The starting design is a nanobody that sits against a mostly loop-built surface of a thioredoxin-like fold domain-containing protein from Desulfofundulus.

Target sequence: MGKRVNILIFGTTPPCQKCLQAEKEARQAAARFPPGEVAVEKQDALSETGQKYGIVITPAVVMNGRVVSAGRLLKEPELVELIRKEMGD

Starting nanobody: QVQLQESGGGLVEAGGSLRLSCLGSGLNFGRYTWGWFRQAPGKEREFVASISPSGGRTNYADSVKGRFTISRDNAKNTVYLQMSSLKPEDTAVYYCAGPDNSDRIVWGQGTQVTVSS

The predicted pose of the binder on its target:
């Protein structure tokens, strides 16, 4: 069974324009996989979890505890590739 | 240049109260959620409290819930942390933080709070 992938999208509250797009791209990428294998959650960069990862610029993307992007918008195709790598594909 | 200035720290006896202030200059203060954080000697910086743009939504770390209250005055570009029933374990440097106009998180220099028993 492949590894489940959890994606955290960190942004401002209310979300900035890039933060909205980052969430959209991540949810579109997750939708390319079977239900339950990829989860996407957004959080505020100033949350307890955001401090844990040292988020200093938004949007930021954390995949299974590893920061994969900060300040740069990851588009759906790149996110799909990163998800596949995380799963062991 | 975006700057945050904390004030209101000091030495206080256990059970006492302090009110911290964070003044933001050069920021779109009223647009975003802002927060208070703290770092005790030898420990990682931890979340204390956050407040929504309108002030209608607040969040607190479990360790301070019921004792600390975050508030804001957007006309004065200021966020407050009212600390009550202080304990020695609340001793730390307290920082405020929030987004600047470029979506970067800006941190203040910190204000020392020392709670003696």
């Amino acid at each position: 069974m492949g590894k489940r992938v959890n994606i955290l999208i960190f942004g401002t509250t209310p979300p900035c324009q890039k933060c909205l797009q980052a969430e959209k791209e991540a949810r579109q990428a997750a939708a390319r996989f079977p239900p339950g294998e990829v989860a996407v959650e957004k959080q505020d960069a100033l949350s307890e979890t955001g401090q844990k990862y040292g988020i200093v610029i938004t949007p930021a993307v954390v995949m299974n505890g590893r920061v994969v992007s900060a300040g740069r918008l990851l588009k759906e195709p790149e996110l799909v590739e990163l998800i596949r790598k995380e799963m062991g594909d | 240049q975006v700057q945050l200035q904390e004030s209101g720290g000091g030495l206080v006896e256990a059970g006492g109260s302090l009110r911290l202030s964070c003044l933001g200059s050069g920021l779109n203060f009223g647009r975003y959620t802002w927060g208070w954080f703290r770092q005790a000697p030898g420990k990682e910086r931890e979340f204390v409290a956050s407040i929504s743009p309108s002030g209608g939504r607040t969040n607190y770390a479990d360790s301070v819930k019921g004792r600390f209250t975050i508030s804001r005055d957007n006309a004065k570009n200021t966020v407050y942390l009212q600390m009550s029933s202080l304990k020695p374990e609340d001793t730390a440097v307290y920082y405020c933080a929030g987004p600047d106009n470029s979506d970067r998180i800006v941190w203040g220099q910190g204000t020392q709070v020392t709670v003696s028993s």

Residues are numbered sequentially along each chain, not by an antibody scheme. In the binder's CDR1 loop, Y32 rests on target T12, and T33 forms a backbone hydrogen bond with target T13. In CDR3, P99 also meets T12, while D103, R104 and I105 run along target T58, I57 and V56. From the framework, F37, R45 and F47 cover target L46, E48 and Q51.

All complexes here are computer models, and all outcomes are predictions, not measurements. Each step is compared with the parent sequence, the best design so far.

## Step 1

Problem: How does Y32R+I105V, in CDR1 and CDR3, compare with the start?

Solution: It ranks lower. In the parent, Y32 touches target T12, and I105 lies against target A45, L46 and V56. The variant cannot be placed reliably, so contacts do not explain the drop, and neither swap can be blamed alone.

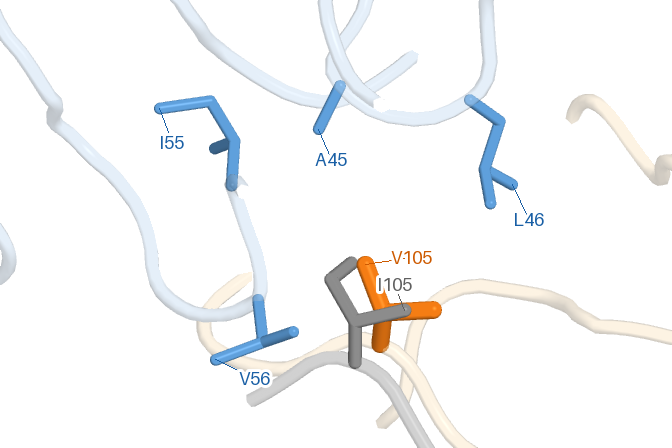
I105V near target A45, L46 and V56, with the old side chain gray, the new one orange and target residues blue. Only one of the repeated predictions is pictured each time, with dashes for its possible hydrogen bonds; the discussion ignores those that don't recur across predictions.

## Step 2

Problem: What follows from Y32R+T33S+P99Y, across CDR1 and CDR3?

Solution: The design ranks far higher and becomes the parent sequence. Where P99 touches only target T12, Y99 also reaches L46 and hydrogen-bonds to D44 and the backbone of G11, A45 and L46. Binder S33 keeps the backbone bond with target T13 and adds a bond to D44. Binder R32 stays on T12 and bonds to the target's P14 backbone, although D103 loses its backbone pairing with target T58.

Tyrosine plausibly suits this spot by offering a ring to the leucine and a hydroxyl to nearby polar groups, but the swaps share the credit.

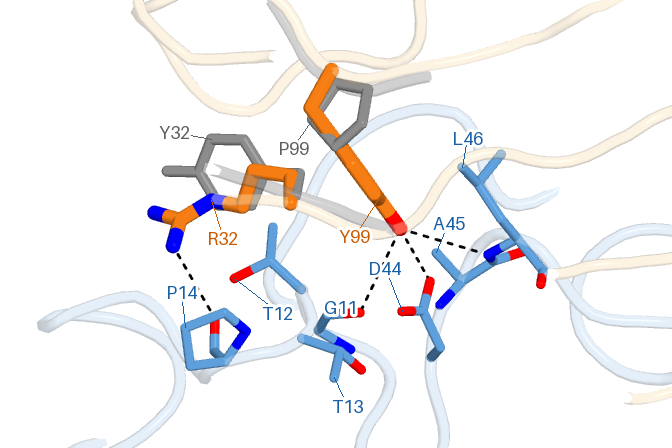
P99Y and Y32R among target G11, T12, P14, D44 and L46.

## Step 3

Problem: Where does S33E+P53K, adding charges to CDR1 and CDR2, place the design?

Solution: Far lower than the parent. Binder S33's hydrogen bond to target D44 gives way to a glutamate close to that aspartate, and the like charges probably repel. K53 touches target P14, whereas proline touches T13. Binder Y99 also loses its bonds to target D44 and A45, and R32 its bond to P14, suggesting a wider disturbance.

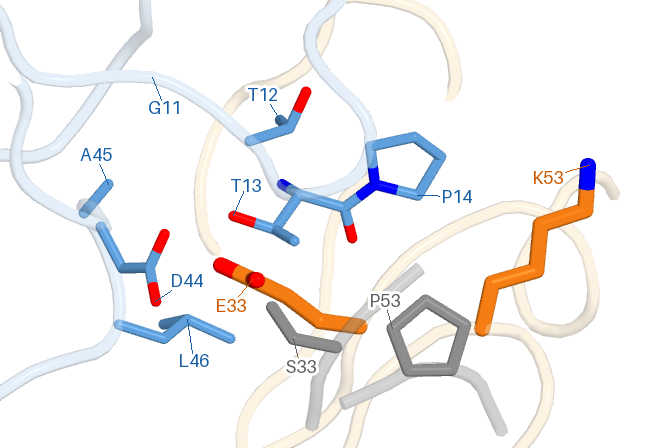
S33E and P53K near target T13, P14 and D44.

## Step 4

Problem: How does the CDR3 pair Y99N+I105G fare?

Solution: It ranks far lower, with no dependable model of the complex. Both parent residues lean on target L46. Asparagine is probably too short to reach tyrosine's hydrogen-bond partners, while glycine removes the side chain beside target V56 and may loosen the loop.

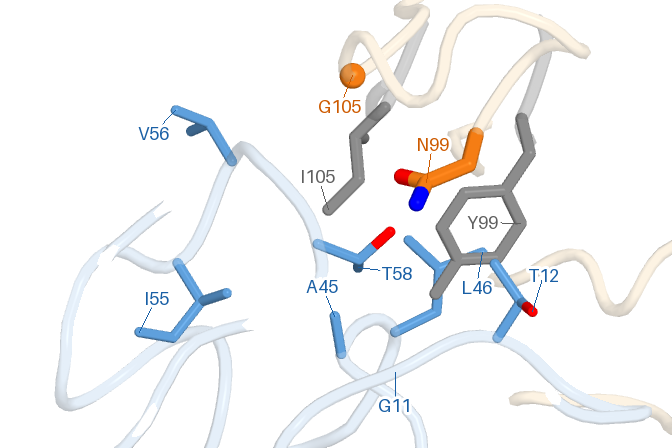
Y99N and I105G, laid onto the parent's pose, near target T12, L46 and V56.

## Step 5

Problem: R32Q+Y99T puts neutral polar residues in CDR1 and CDR3. What happens?

Solution: The variant ranks much lower, and its position on the target is uncertain. Threonine has a hydroxyl, but probably cannot carry it as far as Y99 does toward target D44. Losing arginine's bond to the target's P14 backbone may also contribute.

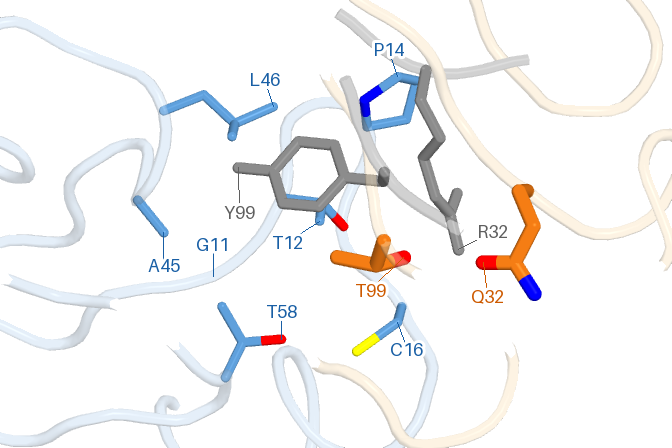
Y99T and R32Q beside target T12, P14 and L46.

## Step 6

Problem: What does R32N+G98T+D103I, in CDR1 and CDR3, do?

Solution: It ranks lower. N32 only grazes target T13, giving up arginine's contacts with T12 and P14. Binder position 98 hardly meets target L46 before or after. I103 regains backbone pairing with target T58 but leaves T12. Thinner coverage around T12 is a possible cause.

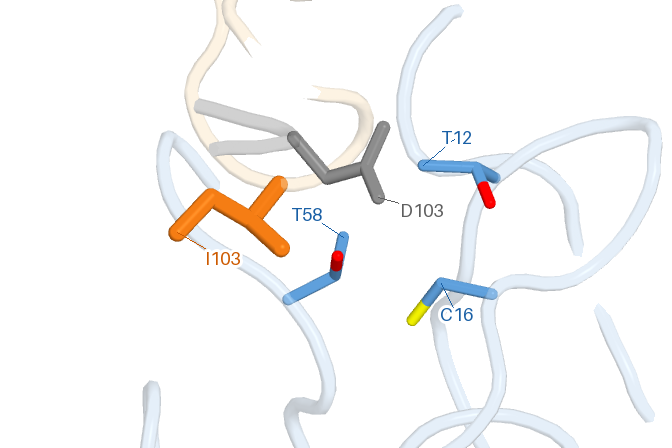
D103I with target T12, C16 and T58.

## Step 7

Problem: R32Y+Y99I restores the starting tyrosine in CDR1 and puts isoleucine in CDR3. How does it rank?

Solution: Far lower. I99 still touches target T12 and L46, but its hydrocarbon side chain cannot replace the hydrogen bonds to D44 and the nearby backbone. Y32 keeps target T12 and loses the bond to P14. Nonpolar contact alone seems a poor substitute for these polar links.

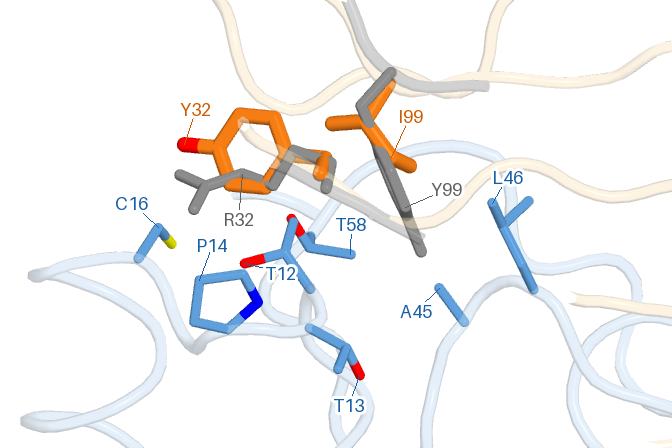
Y99I and R32Y against target T12, P14, A45 and L46.

## Step 8

Problem: What is the effect of D100S+I105V, which shortens side chains in CDR3?

Solution: The result ranks higher, and both swaps join the parent sequence. V105 gives up target A45 but keeps L46, V56 and the backbone bond with V56, while binder Y99 now settles against A45. Position 100 has no lasting target contact in either form. Valine may leave tyrosine more room, or serine may affect the loop, but the contacts do not settle the cause.

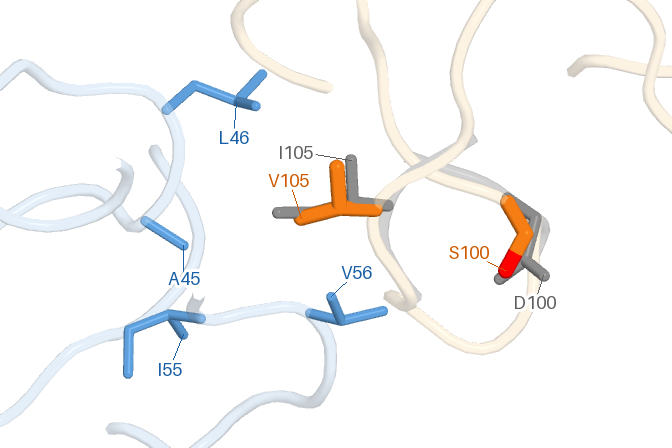
I105V and D100S, with target A45, L46, I55 and V56.

## Step 9

Problem: How does the design respond to G98D+R104N, which makes CDR3 more negative?

Solution: It ranks far lower, and no trustworthy placement emerges. In the parent, G98 just brushes target L46, and R104 lies along target I57. An acid near that leucine may be unwelcome, and asparagine may cover the isoleucine less well than arginine's long stem.

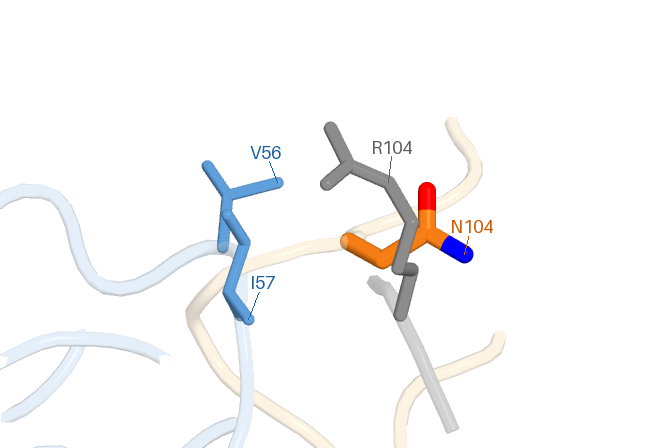
R104N, laid onto the parent's pose, beside target V56 and I57.

## Step 10

Problem: Where does S33F+D103T, in CDR1 and CDR3, land?

Solution: It ranks much lower. T103 adds hydrogen bonds with target T58 and contact with C16, but F33 sets a nonpolar ring against target D44 in place of serine's hydrogen bond. Binder Y99 loses its bond to target G11, and P53 leaves target T13. Disruption around position 33 plausibly outweighs the added contacts.

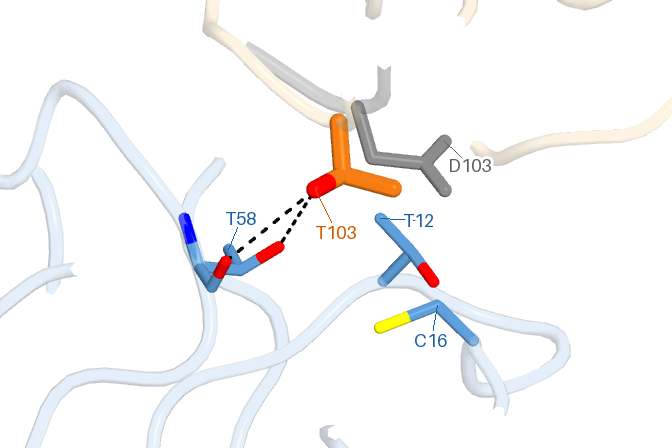
D103T near target T12, C16 and T58.

## Step 11

Problem: How does R32Y+Y99I fare now that the parent carries S100 and V105?

Solution: Again it ranks far lower, this time without a reliable complex. The swaps remove the side chains that bond to target P14 and the D44 region, and the changes from step 8 evidently do not compensate.

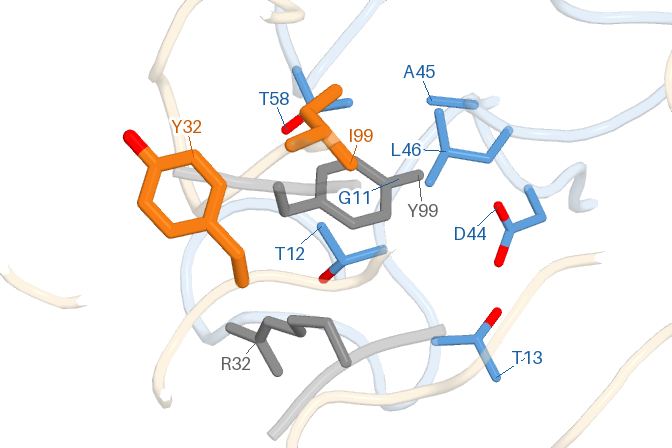
Y99I and R32Y among target G11, T12, D44 and L46.

## Step 12

Problem: What comes of S50A+Y99F, which removes a hydroxyl from each of CDR2 and CDR3?

Solution: This pair ranks far lower and leaves the binding geometry unresolved. Parent S50 scarcely reaches target L46, whereas Y99 bonds to target D44 and the surrounding backbone. Since phenylalanine keeps the ring, tyrosine's missing hydroxyl is the likelier cause, though S50A is not tested separately.

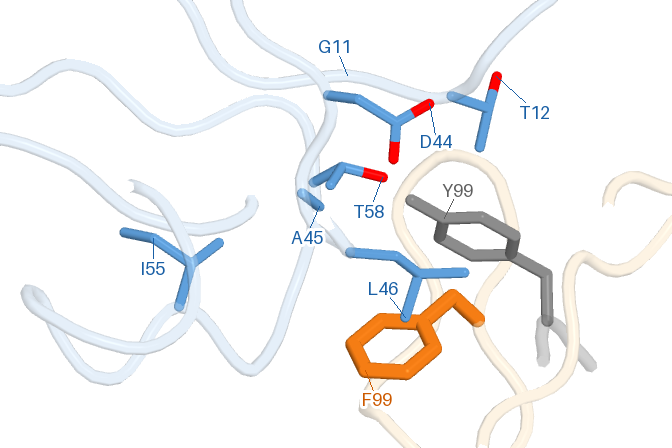
Y99F with target G11, T12, D44, A45 and L46.

## Step 13

Problem: R32A+D103F trades charged residues in CDR1 and CDR3 for nonpolar ones. What is the result?

Solution: A far lower ranking. A32 only skims target T13 and P14, without arginine's T12 contact or hydrogen bond. F103 keeps target T12 and gains C16 and backbone pairing with T58. The lost contacts point toward alanine being too small, although phenylalanine may carry its own cost.

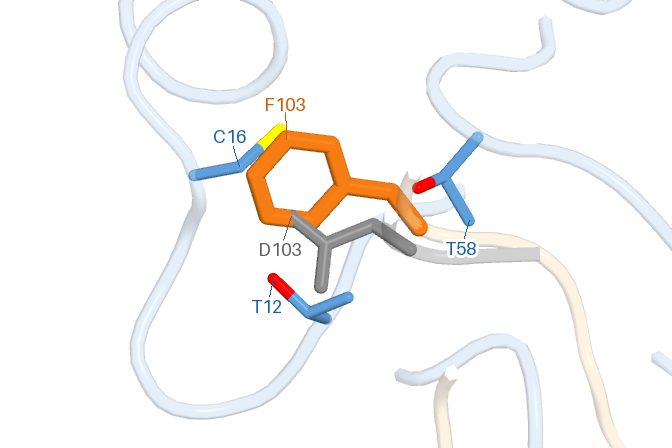
D103F beside target T12, C16 and T58.

## Step 14

Problem: How does R32Y+Y99I+D103Y, extending an earlier pair with another CDR3 swap, compare?

Solution: It ranks far lower, and the model is too uncertain to show new contacts. Tyrosine at binder position 103, which in the parent adjoins target T12 and T58, does not rescue the pair from steps 7 and 11.

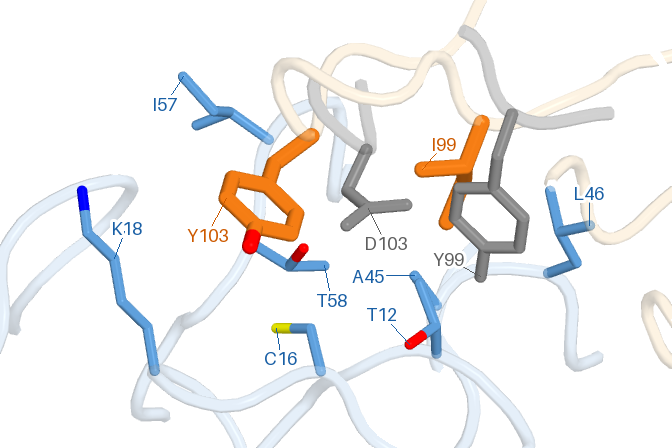
Y99I and D103Y near target T12, C16, L46 and T58.

## Step 15

Problem: What happens with R32Y+D103A, in CDR1 and CDR3?

Solution: It ranks about level, and the parent sequence stays. Y32 loses the hydrogen bond to target P14 but lies against both T12 and P14. A103 trades target T12 for C16 and bonds to T58 through its backbone, which needs no acidic side chain. Unless these swaps offset each other, tyrosine is acceptable at 32, making Y99I the likelier liability in steps 7, 11 and 14.

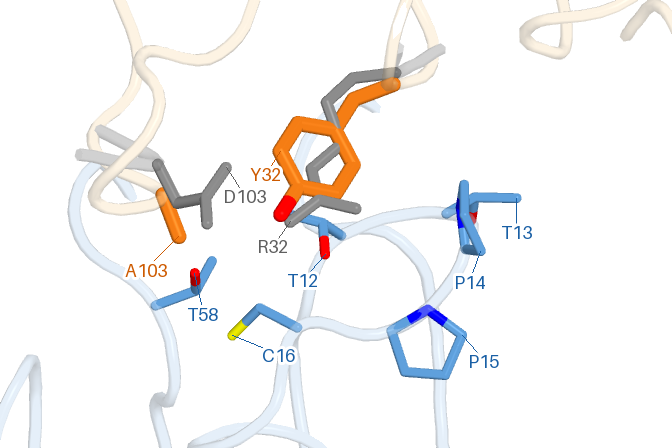
R32Y and D103A with target T12, P14, C16 and T58.

## Step 16

Problem: How does the CDR2 pair S50M+R57T fare?

Solution: It ranks higher, and both swaps are kept. Where serine hardly reaches target L46, M50 stretches across D44, L46 and S47. Binder position 57 makes no consistent contact before or after. Framework W107 gains contact with target Q51 as binder R45 loses a backbone bond to it. The long, flexible methionine plausibly fills spare space, though R57T may contribute.

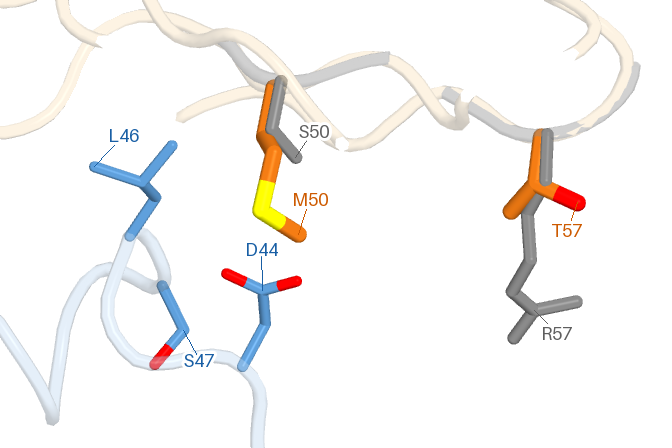
S50M and R57T, with target D44, L46 and S47.

## What the predictions favor

The best design comes from step 16. It carries Y32R+T33S+S50M+R57T+P99Y+D100S+I105V, ranks far higher than the start and has a confidently predicted interface.

Final nanobody: QVQLQESGGGLVEAGGSLRLSCLGSGLNFGRRSWGWFRQAPGKEREFVAMISPSGGTTNYADSVKGRFTISRDNAKNTVYLQMSSLKPEDTAVYYCAGYSNSDRVVWGQGTQVTVSS

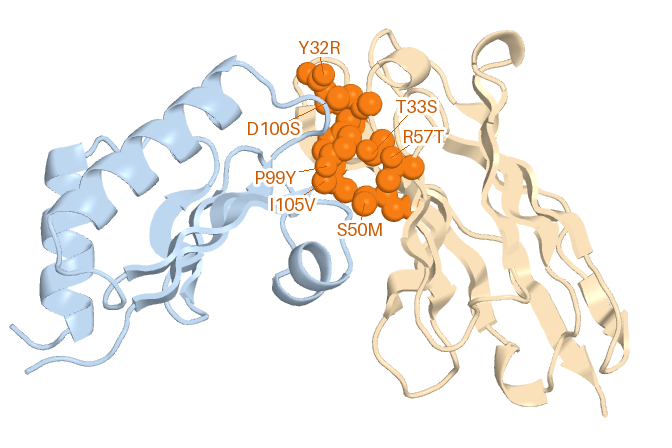
The whole final complex, with the target pale blue, the binder pale orange and side chains that differ from the start as orange spheres.

Above all, the predictions favor tyrosine at binder position 99, resting against target T12, A45 and L46 while hydrogen-bonding to D44 and nearby backbone. Around it they favor a small hydroxyl-bearing residue at 33 facing target D44, a large one at 32, arginine or tyrosine, spanning target T12 and P14, and methionine at 50 over target L46. These preferences are inferred from combined swaps.

Farther along CDR3, the favored design has R104 beside target I57 and a branched hydrophobic residue at 105 against target L46 and V56. Position 103 bonds to target T58 through its backbone and appears to accept aspartate or alanine. Framework F37, F47 and W107 supply aromatic cover around target L46, E48 and Q51.

The predictions disfavor designs that replace Y99, even with phenylalanine, put an acid or a bulky ring at 33, or shrink 32 to alanine or asparagine. Glycine at 105, replacements for G98 and the loss of R104 also appear only in designs that rank lower.